# Side-chain changes in a minibinder for a Pirellulaceae HEAT repeat protein

The target was a HEAT repeat domain-containing protein from Pirellulaceae, possibly a single domain of it.

Target sequence: MPSLKENCLEPSQIIQDLSAAEASKRLAAAEACAKQPELAKMAVIPLCRVASDPDEQVVEWASAALEEMGPPSSDELDALVGMFSAEEATAYWAVTLVGRLKPRDVAVSKRLAELIVAAPTPDEVRNRAIWAIDQIGSSGPEVQQALEQAAQSQNPRTSRLATKALSKG

Starting binder sequence: QSESSRSEMRRSLYESYFQLLRAEREAAASGSSSATSSSLREARREVFKQIRQLRARFEDGETPFDFASLLARQ

This is the structural model for those sequences.
């Protein structure tokens, strides 16, 4: 019987290969996830990690996979929130996936507000957290305060996004 | 209309990206010069930079996109 190429890409093998020391294995796994959104949904956490991979093609394929896959499972929420302080690209995608998930947990909205106000937060992550707040439909004093601070940002895009979010609320 | 326009722009950039990636892989496999491979890599990197810039400019640039169909037609 000929070997079935699709069977060589088992979800557990993809998850393992995304963490492999060999860039060629990480690359093949990221490419498979970009081609198969259902596979990407099973590998969310390692995909977010390789969004900051040292190999530029791994980053490019992981970005494509994360862009295509849609919302994650709610079971992954805590792990994604734990990545908000990771490297910029990983944090960006973790925030993006939380925004797509639209959790109703007030603690998540407070964590996003903390991310927005924290000085070390890269601007791209801060701007994406503002987007996520808007997608979730979050409100409350911590969110309001974070958006008011961001509206005074020296980064013009940050101030515009925050001002727009405030006008909706 | 604006969602459709953003989807088409994103599709066009990703089509260009994968065409350049394929050309780069084919050049490597055929033993093409280092200059040819480097030129294709630089072009690919520039297209990816444009994809990142598009993403950064649009708040709602998360419109679903069918990469499987796109890659199958390359």
């Amino acid at each position: 019987m000929p070997s079935l190429k699709e069977n060589c890409l088992e979800p557990s093998q993809i998850i393992q290969d995304l963490s492999a020391a060999e860039a060629s294995k990480r690359l093949a796994a990221a490419e498979a996830c970009a081609k198969q959104p259902e596979l990407a949904k099973m590998a969310v956490i390692p995909l977010c990690r390789v969004a900051s991979d040292p190999d530029e093609q791994v980053v490019e394929w992981a970005s494509a996979a994360l862009e295509e896959m849609g919302p994650p499972s709610s079971d992954e929420l805590d792990a994604l929130v734990g990545m908000f302080s990771a490297e910029e690209a990983t944090a960006y995608w973790a925030v993006t996936l939380v925004g797509r998930l639209k959790p109703r947990d007030v603690a998540v909205s407070k964590r996003l507000a903390e991310l927005i106000v924290a000085a070390p937060t890269p601007d791209e992550v801060r701007n994406r957290a503002i987007w996520a707040i808007d997608q979730i439909g979050s409100s409350g004093p911590e969110v309001q305060q974070a958006l008011e601070q961001a509206a005074q940002s020296q980064n013009p895009r940050t101030s515009r996004l925050a001002t727009k979010a405030l006008s909706k609320g | 209309q604006s969602e459709s326009s953003r989807s088409e722009m994103r599709r066009s950039l990703y089509e260009s990206y994968f065409q350049l990636l394929r050309a780069e892989r084919e050049a490597a496999a055929s033993g093409s010069s280092s200059a040819t491979s480097s030129s294709l890599r630089e072009a690919r990197r520039e297209v990816f930079k444009q994809i990142r810039q598009l993403r950064a400019r649009f708040e709602d640039g998360e419109t679903p996109f069918d990469f499987a169909s796109l890659l199958a037609r390359q």

All structures and changes in binding described here are computational predictions, not experimental observations.

1. The first trial changed binder Arg44 to Lys and Phe48 to Ile in helix 2, and loop residue Phe58 to Trp. Arg44 had formed salt bridges with target Glu56 and Glu60, Phe48 had rested against target Glu60 and Ser63, and Phe58 had only grazed the target. The predicted effect on binding was unfavorable, and the starting design remained the current lead. The variant could not be placed reliably, and no single mutation could be blamed.

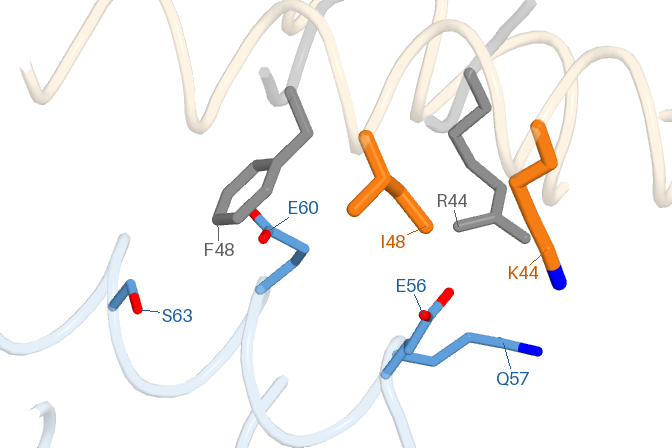
Binder Arg44 to Lys and Phe48 to Ile near target Glu56, Gln57, Glu60 and Ser63, with old side chains in gray, new ones in orange and target residues in blue. Here and below, any dashes link polar atoms that lie close in one sampled model; a bond that most other predictions lack is treated as absent in the text.

2. Binder Phe18 in helix 1, which lay against target Trp61, was changed to Glu. Predicted affinity was lower, and the mutation was dropped. No dependable binding mode emerged. A carboxylate was probably a poor substitute for an aromatic ring beside the indole, particularly on an acidic surface.

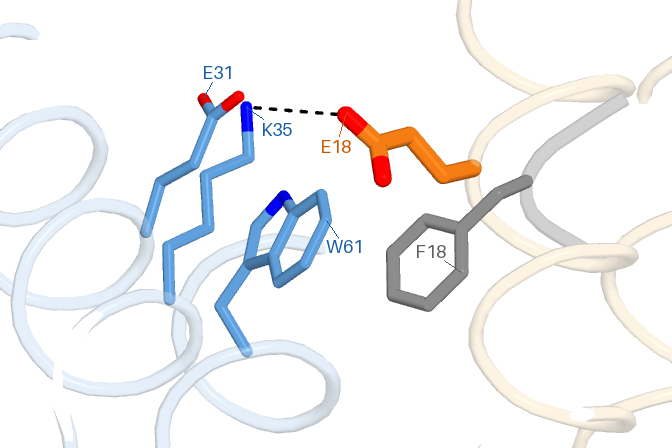
Binder Phe18 to Glu, with target Glu31, Lys35 and Trp61.

3. Binder Tyr17 in helix 1 was changed to Trp. The tyrosine had packed against target Glu60 and hydrogen-bonded to it. The variant was predicted to bind far better and became the current lead. Trp17 kept both interactions and also reached target Trp61, as did binder Phe67, although binder Glu62 lost contacts. The indole likely helped by covering more surface while still supplying a hydrogen-bond donor.

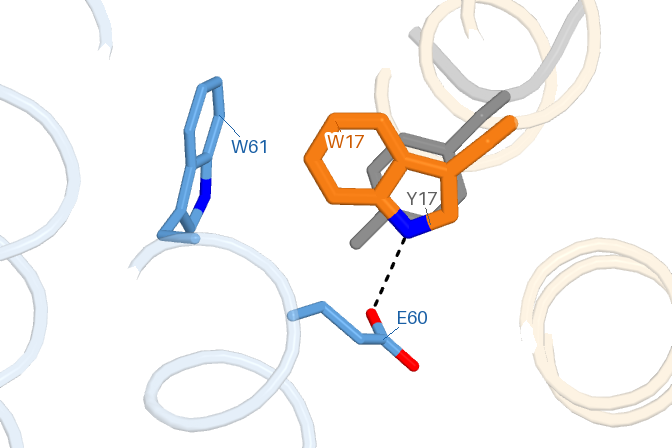
Binder Tyr17 to Trp, with target Glu60 and Trp61.

4. This trial combined binder Leu21 to Val in helix 1 with Asp60 to Glu and Glu62 to Asp in the loop. Leu21 had touched target Gln57 and Trp61, while neither loop residue had a persistent contact. The computed effect was favorable, and all three mutations were carried forward. Val21 made little contact, but binder Glu60 paired with target Lys164, and binder Asp62 paired with target Arg100 and Arg128 and lay against Trp131. Better placement of acids on this basic patch plausibly explained the gain, though no mutation was isolated.

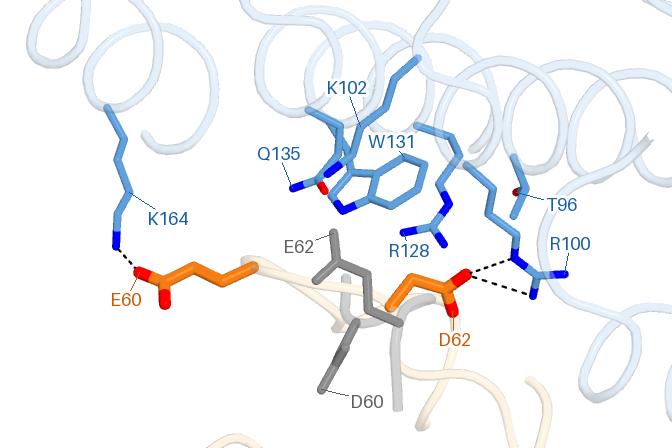
Binder Glu62 to Asp and Asp60 to Glu, with target residues including Arg100, Arg128, Trp131 and Lys164.

5. Binder Glu24 in helix 1 was changed to Asn, with Phe65 to Tyr and Asp66 to Glu in the loop. Glu24 had brushed target Gln57, Phe65 had brushed target Glu67 and Glu68, and Asp66 had sat near the like charge of Glu68. Modelled affinity was much lower, and the set was discarded. The complex was not resolved with confidence, and the sparse earlier contacts did not explain so large a loss.

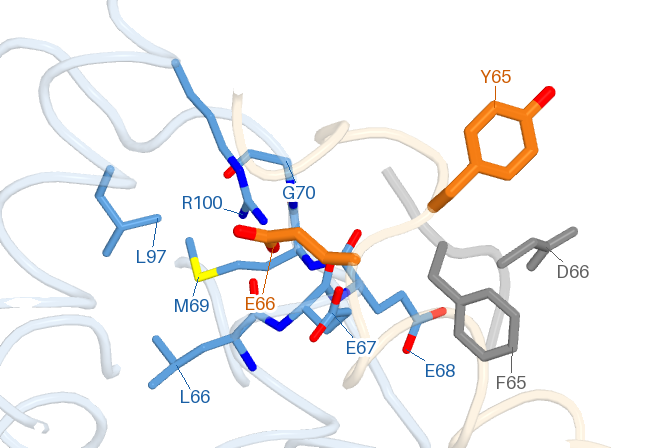
Binder Phe65 to Tyr and Asp66 to Glu, laid onto the earlier design's pose near target Glu67, Glu68 and Arg100.

6. Binder Arg44 was changed to Tyr and Phe65 to Lys. Arg44 had bridged target Glu56 and Glu60, whereas Phe65 had made only marginal contact. The variant was expected to bind far worse and was not kept. Its position on the target was uncertain. Removing a positive charge from between acidic residues was a plausible cause, but Lys65 may have contributed.

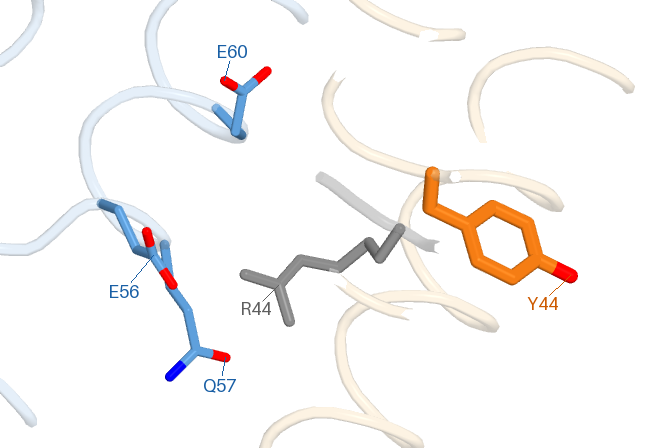
Binder Arg44 to Tyr, with target Glu56, Gln57 and Glu60.

7. Binder Glu24, at the edge of target Gln57, was changed to Asp, and Phe48, against target Glu60 and Ser63, to Leu. The predicted effect was strongly unfavorable, leaving the current lead unchanged. No reliable complex was obtained. Leucine may have covered less surface than the flat ring, although Asp24 could not be excluded as the cause.

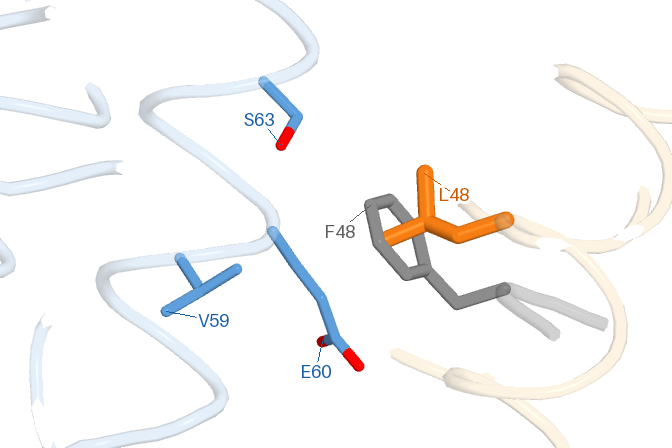
Binder Phe48 to Leu, with target Val59, Glu60 and Ser63.

8. Binder Asp62, the loop partner of target Arg100, Arg128 and Trp131, was changed to Tyr. Predicted affinity was essentially unchanged, and Asp62 was retained. Tyr62 lay against target Glu68, Gly70, Pro71 and Arg100, and the backbone at binder positions 65 and 66 gained hydrogen bonds to Glu68. These contacts apparently offset the lost salt bridges, suggesting that an acid was not essential here.

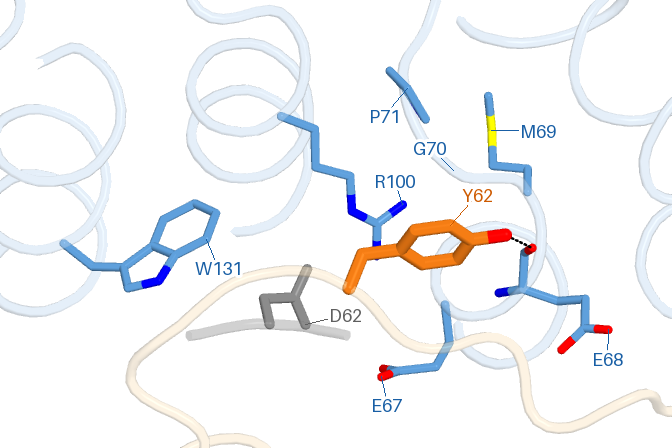
Binder Asp62 to Tyr, with target residues including Glu68, Gly70, Pro71, Arg100 and Trp131.

9. Binder Arg55 in helix 2 was changed to Gln, and Ala68 in helix 3 to Pro. Arg55 had paired with target Glu67 and contacted Ser63, Tyr92 and Trp93; Ala68 had touched target Pro37 and made a backbone hydrogen bond to Glu68. The variant was predicted to bind about equally well and was not adopted. Gln55 hydrogen-bonded to target Ser63, Glu67 and Tyr92, while Pro68 made only faint contact. Neutral hydrogen bonds may have stood in for the salt bridge.

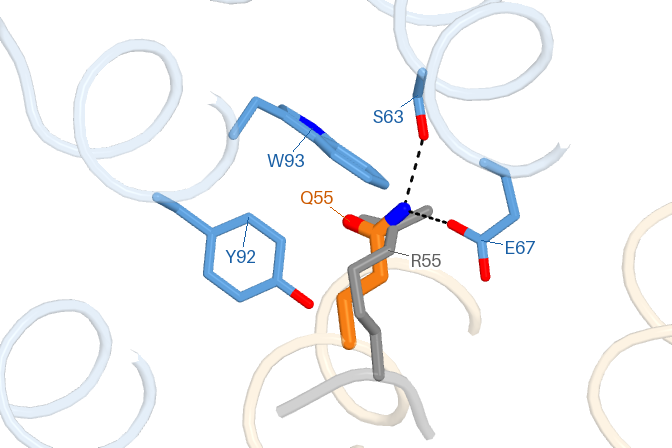
Binder Arg55 to Gln, with target Ser63, Glu67, Tyr92 and Trp93.

10. Binder Tyr14 in helix 1 was changed to Phe, and Phe58 to Ile. Tyr14 had rested on target Ala64 and Glu67, hydrogen-bonding to the latter, while Phe58 had no lasting contact. The computed effect was roughly null, and the current lead stood. Phe14 still touched target Glu67, and Ile58 remained unengaged, so the tyrosine hydroxyl appeared to contribute little.

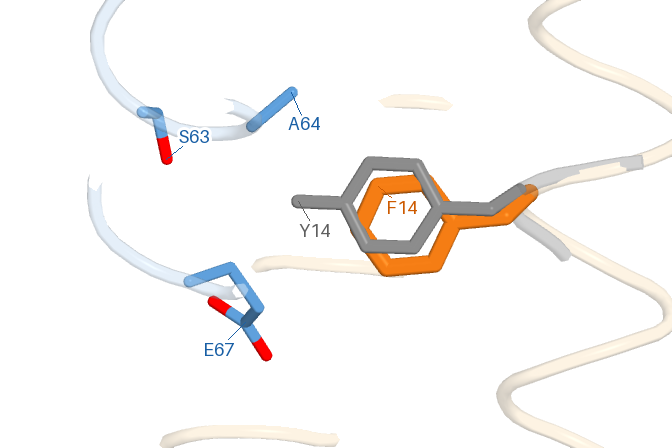
Binder Tyr14 to Phe, with target Ser63, Ala64 and Glu67.

11. This trial changed binder Trp17 to His, Arg44 to His and Phe58 to Leu. Trp17 had spanned target Glu60 and Trp61, Arg44 had engaged target Glu56, Gln57 and Glu60, and Phe58 had no regular partner. Expected affinity fell sharply, and the mutations were rejected. The variant had no well-defined placement. Histidine is smaller than either residue it replaced and mostly neutral, so both substitutions could have weakened the contacts around target Glu60.

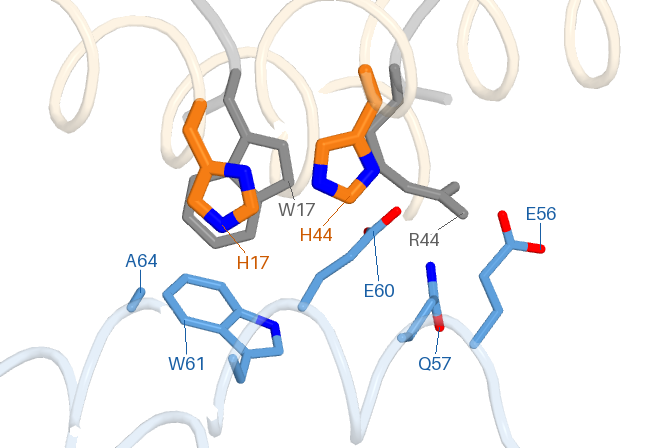
Binder Arg44 to His and Trp17 to His, with target Glu56, Gln57, Glu60, Trp61 and Ala64.

12. Binder Arg55, in contact with target Ser63, Glu67, Tyr92 and Trp93, was changed to Lys. The variant was modelled as binding about as well, and Arg55 stayed. Lys55 kept the salt bridge to Glu67 but left the aromatic residues and approached the like charge of target Arg128. Binder Glu60 gained a salt bridge to Arg128, which may have compensated.

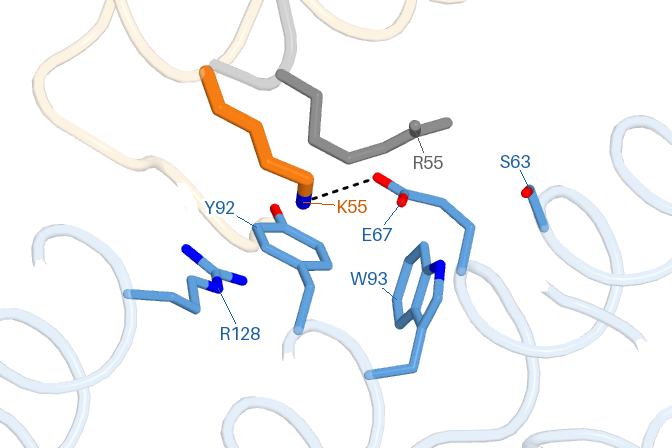
Binder Arg55 to Lys, with target Ser63, Glu67, Tyr92, Trp93 and Arg128.

13. Binder Phe48, lying against target Glu60 and Ser63, was changed to Pro. The predicted effect was strongly unfavorable, and the mutation was discarded. No trustworthy pose was found. Proline probably disturbed helix 2, but the earlier losses with Ile and Leu, though confounded by other mutations, suggested that the ring also mattered.

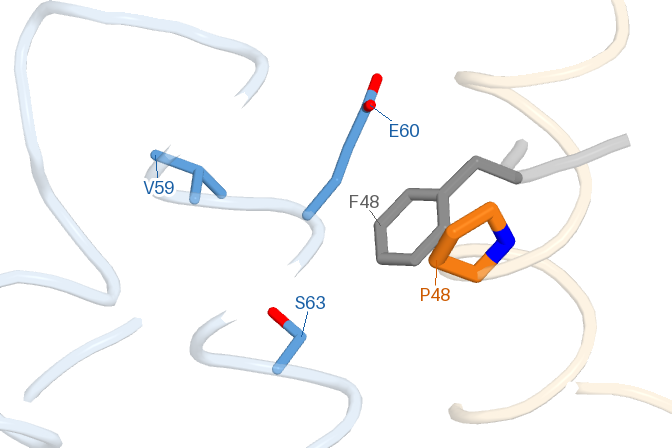
Binder Phe48 to Pro, with target Val59, Glu60 and Ser63.

14. Binder Phe67 in helix 3, which touched target Ala34, Trp61, Ala64 and Glu68, was changed to Met. Predicted affinity was higher, and the variant became the current lead. Met67 kept the Ala64 and Glu68 contacts and added a backbone hydrogen bond to Glu68. Binder Trp17 now reached target Ala64, and binder Leu71 reached target Ala34. The slimmer, flexible side chain likely let its neighbors settle closer.

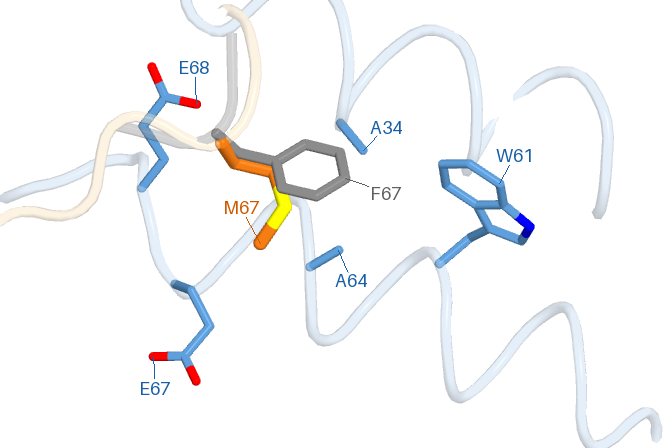
Binder Phe67 to Met, with target Ala34, Trp61, Ala64, Glu67 and Glu68.

15. Binder Arg44, still paired with target Glu56 and Glu60, was changed to His on its own. The variant was predicted to bind far worse, and Arg44 was retained. The complex could not be modelled confidently. This substitution was therefore sufficient for a large loss. Since variants containing Lys or Tyr had also lost ground, the site probably favored the reach and broad charged group of arginine.

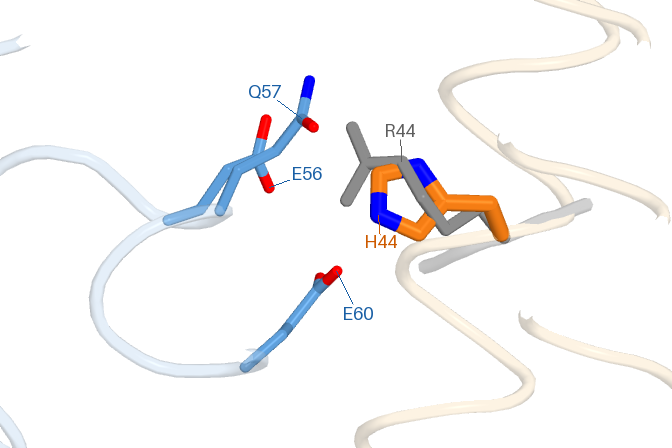
Binder Arg44 to His, laid onto the earlier design's pose beside target Glu56, Gln57 and Glu60.

16. Binder Ala56 in helix 2 was changed to Thr, and Glu59 in the loop to Ala. Ala56 had skimmed target Glu124 and Arg157; Glu59 had touched target Leu161 and made a backbone hydrogen bond to Trp131. The computed effect was favorable, and both mutations were carried forward. Thr56 stayed peripheral, while Ala59 contacted target Asn127 and made a backbone hydrogen bond to Arg128. Binder Arg52 gained a salt bridge to target Glu124, and Arg55 switched to that acid from target Glu67. The pair may have helped by reseating the end of helix 2.

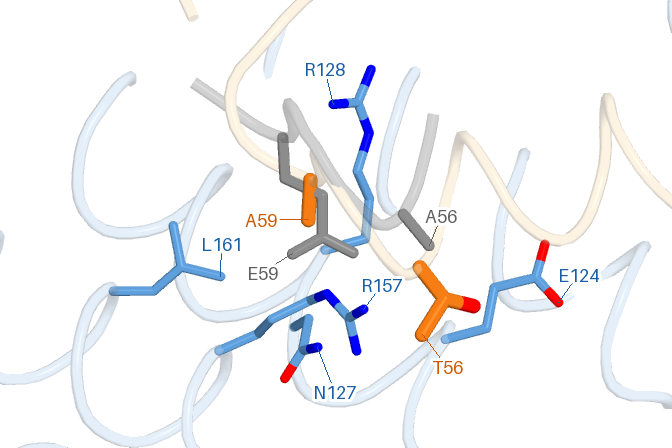
Binder Glu59 to Ala and Ala56 to Thr, with target Glu124, Asn127, Arg128, Arg157 and Leu161.

17. Binder Phe18 was changed to Glu, Arg45 in helix 2 to Lys, and Arg55 to Gln. Phe18 had lain against target Trp61, Arg45 had paired with target Glu56, and Arg55 had engaged target Ser63, Tyr92, Trp93 and Glu124. Predicted affinity was much lower, and the current lead was kept. Lys45 preserved its salt bridge, but Glu18 made no stable contact, Gln55 only hydrogen-bonded to target Glu67, and binder Arg52 lost target Glu124. Glu18 was a likely contributor, given trial 2, and the lost pairing with Glu124 may have added to the cost.

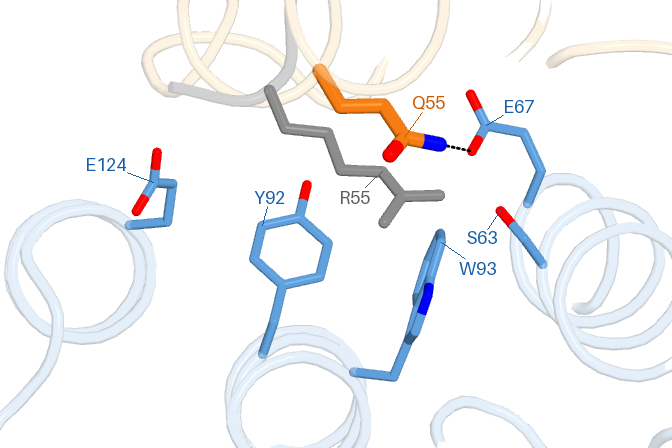
Binder Arg55 to Gln, with target Ser63, Glu67, Tyr92, Trp93 and Glu124.

The best design came from trial 16. It had a confidently modelled interface and was predicted to bind far better than the start. It carried Tyr17 to Trp, Leu21 to Val, Ala56 to Thr, Glu59 to Ala, Asp60 to Glu, Glu62 to Asp and Phe67 to Met.

Final binder sequence: QSESSRSEMRRSLYESWFQLVRAEREAAASGSSSATSSSLREARREVFKQIRQLRTRFAEGDTPFDMASLLARQ

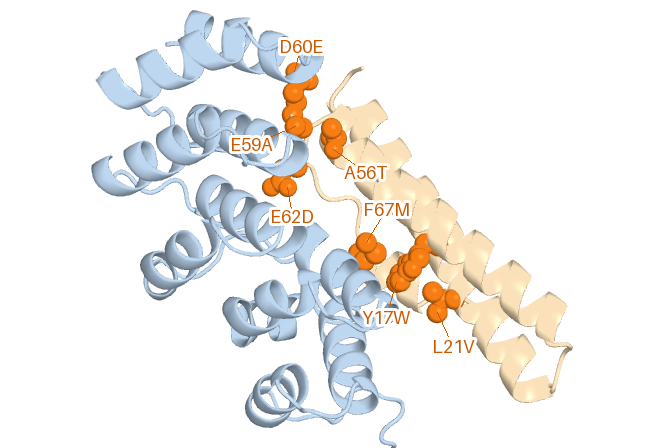
The final complex, with the target in pale blue, the binder in pale orange and side chains that differ from the start as orange spheres.

Overall, the predictions favored nonpolar cover around target Trp61 and Ala64, supplied by binder Trp17, Phe18, Leu71 and a flexible Met67. Around target Glu56 and Glu60, they favored arginine at binder position 44 and, less certainly, an aromatic ring at 48. Binder Arg10, Arg25, Arg45 and Arg52 paired with other target acids, though their individual value was not established.

Binder Glu60 and Asp62 complemented the target's basic patch around Arg100, Arg128 and Arg160, and the small Ala59 fitted beside target Asn127. Binder positions 14, 55 and 62 were more forgiving, accepting Phe, Lys or Gln, and Tyr, respectively, at least in intermediate designs. The predictions argued most clearly against an acid at binder position 18, replacement of Arg44, and proline at position 48.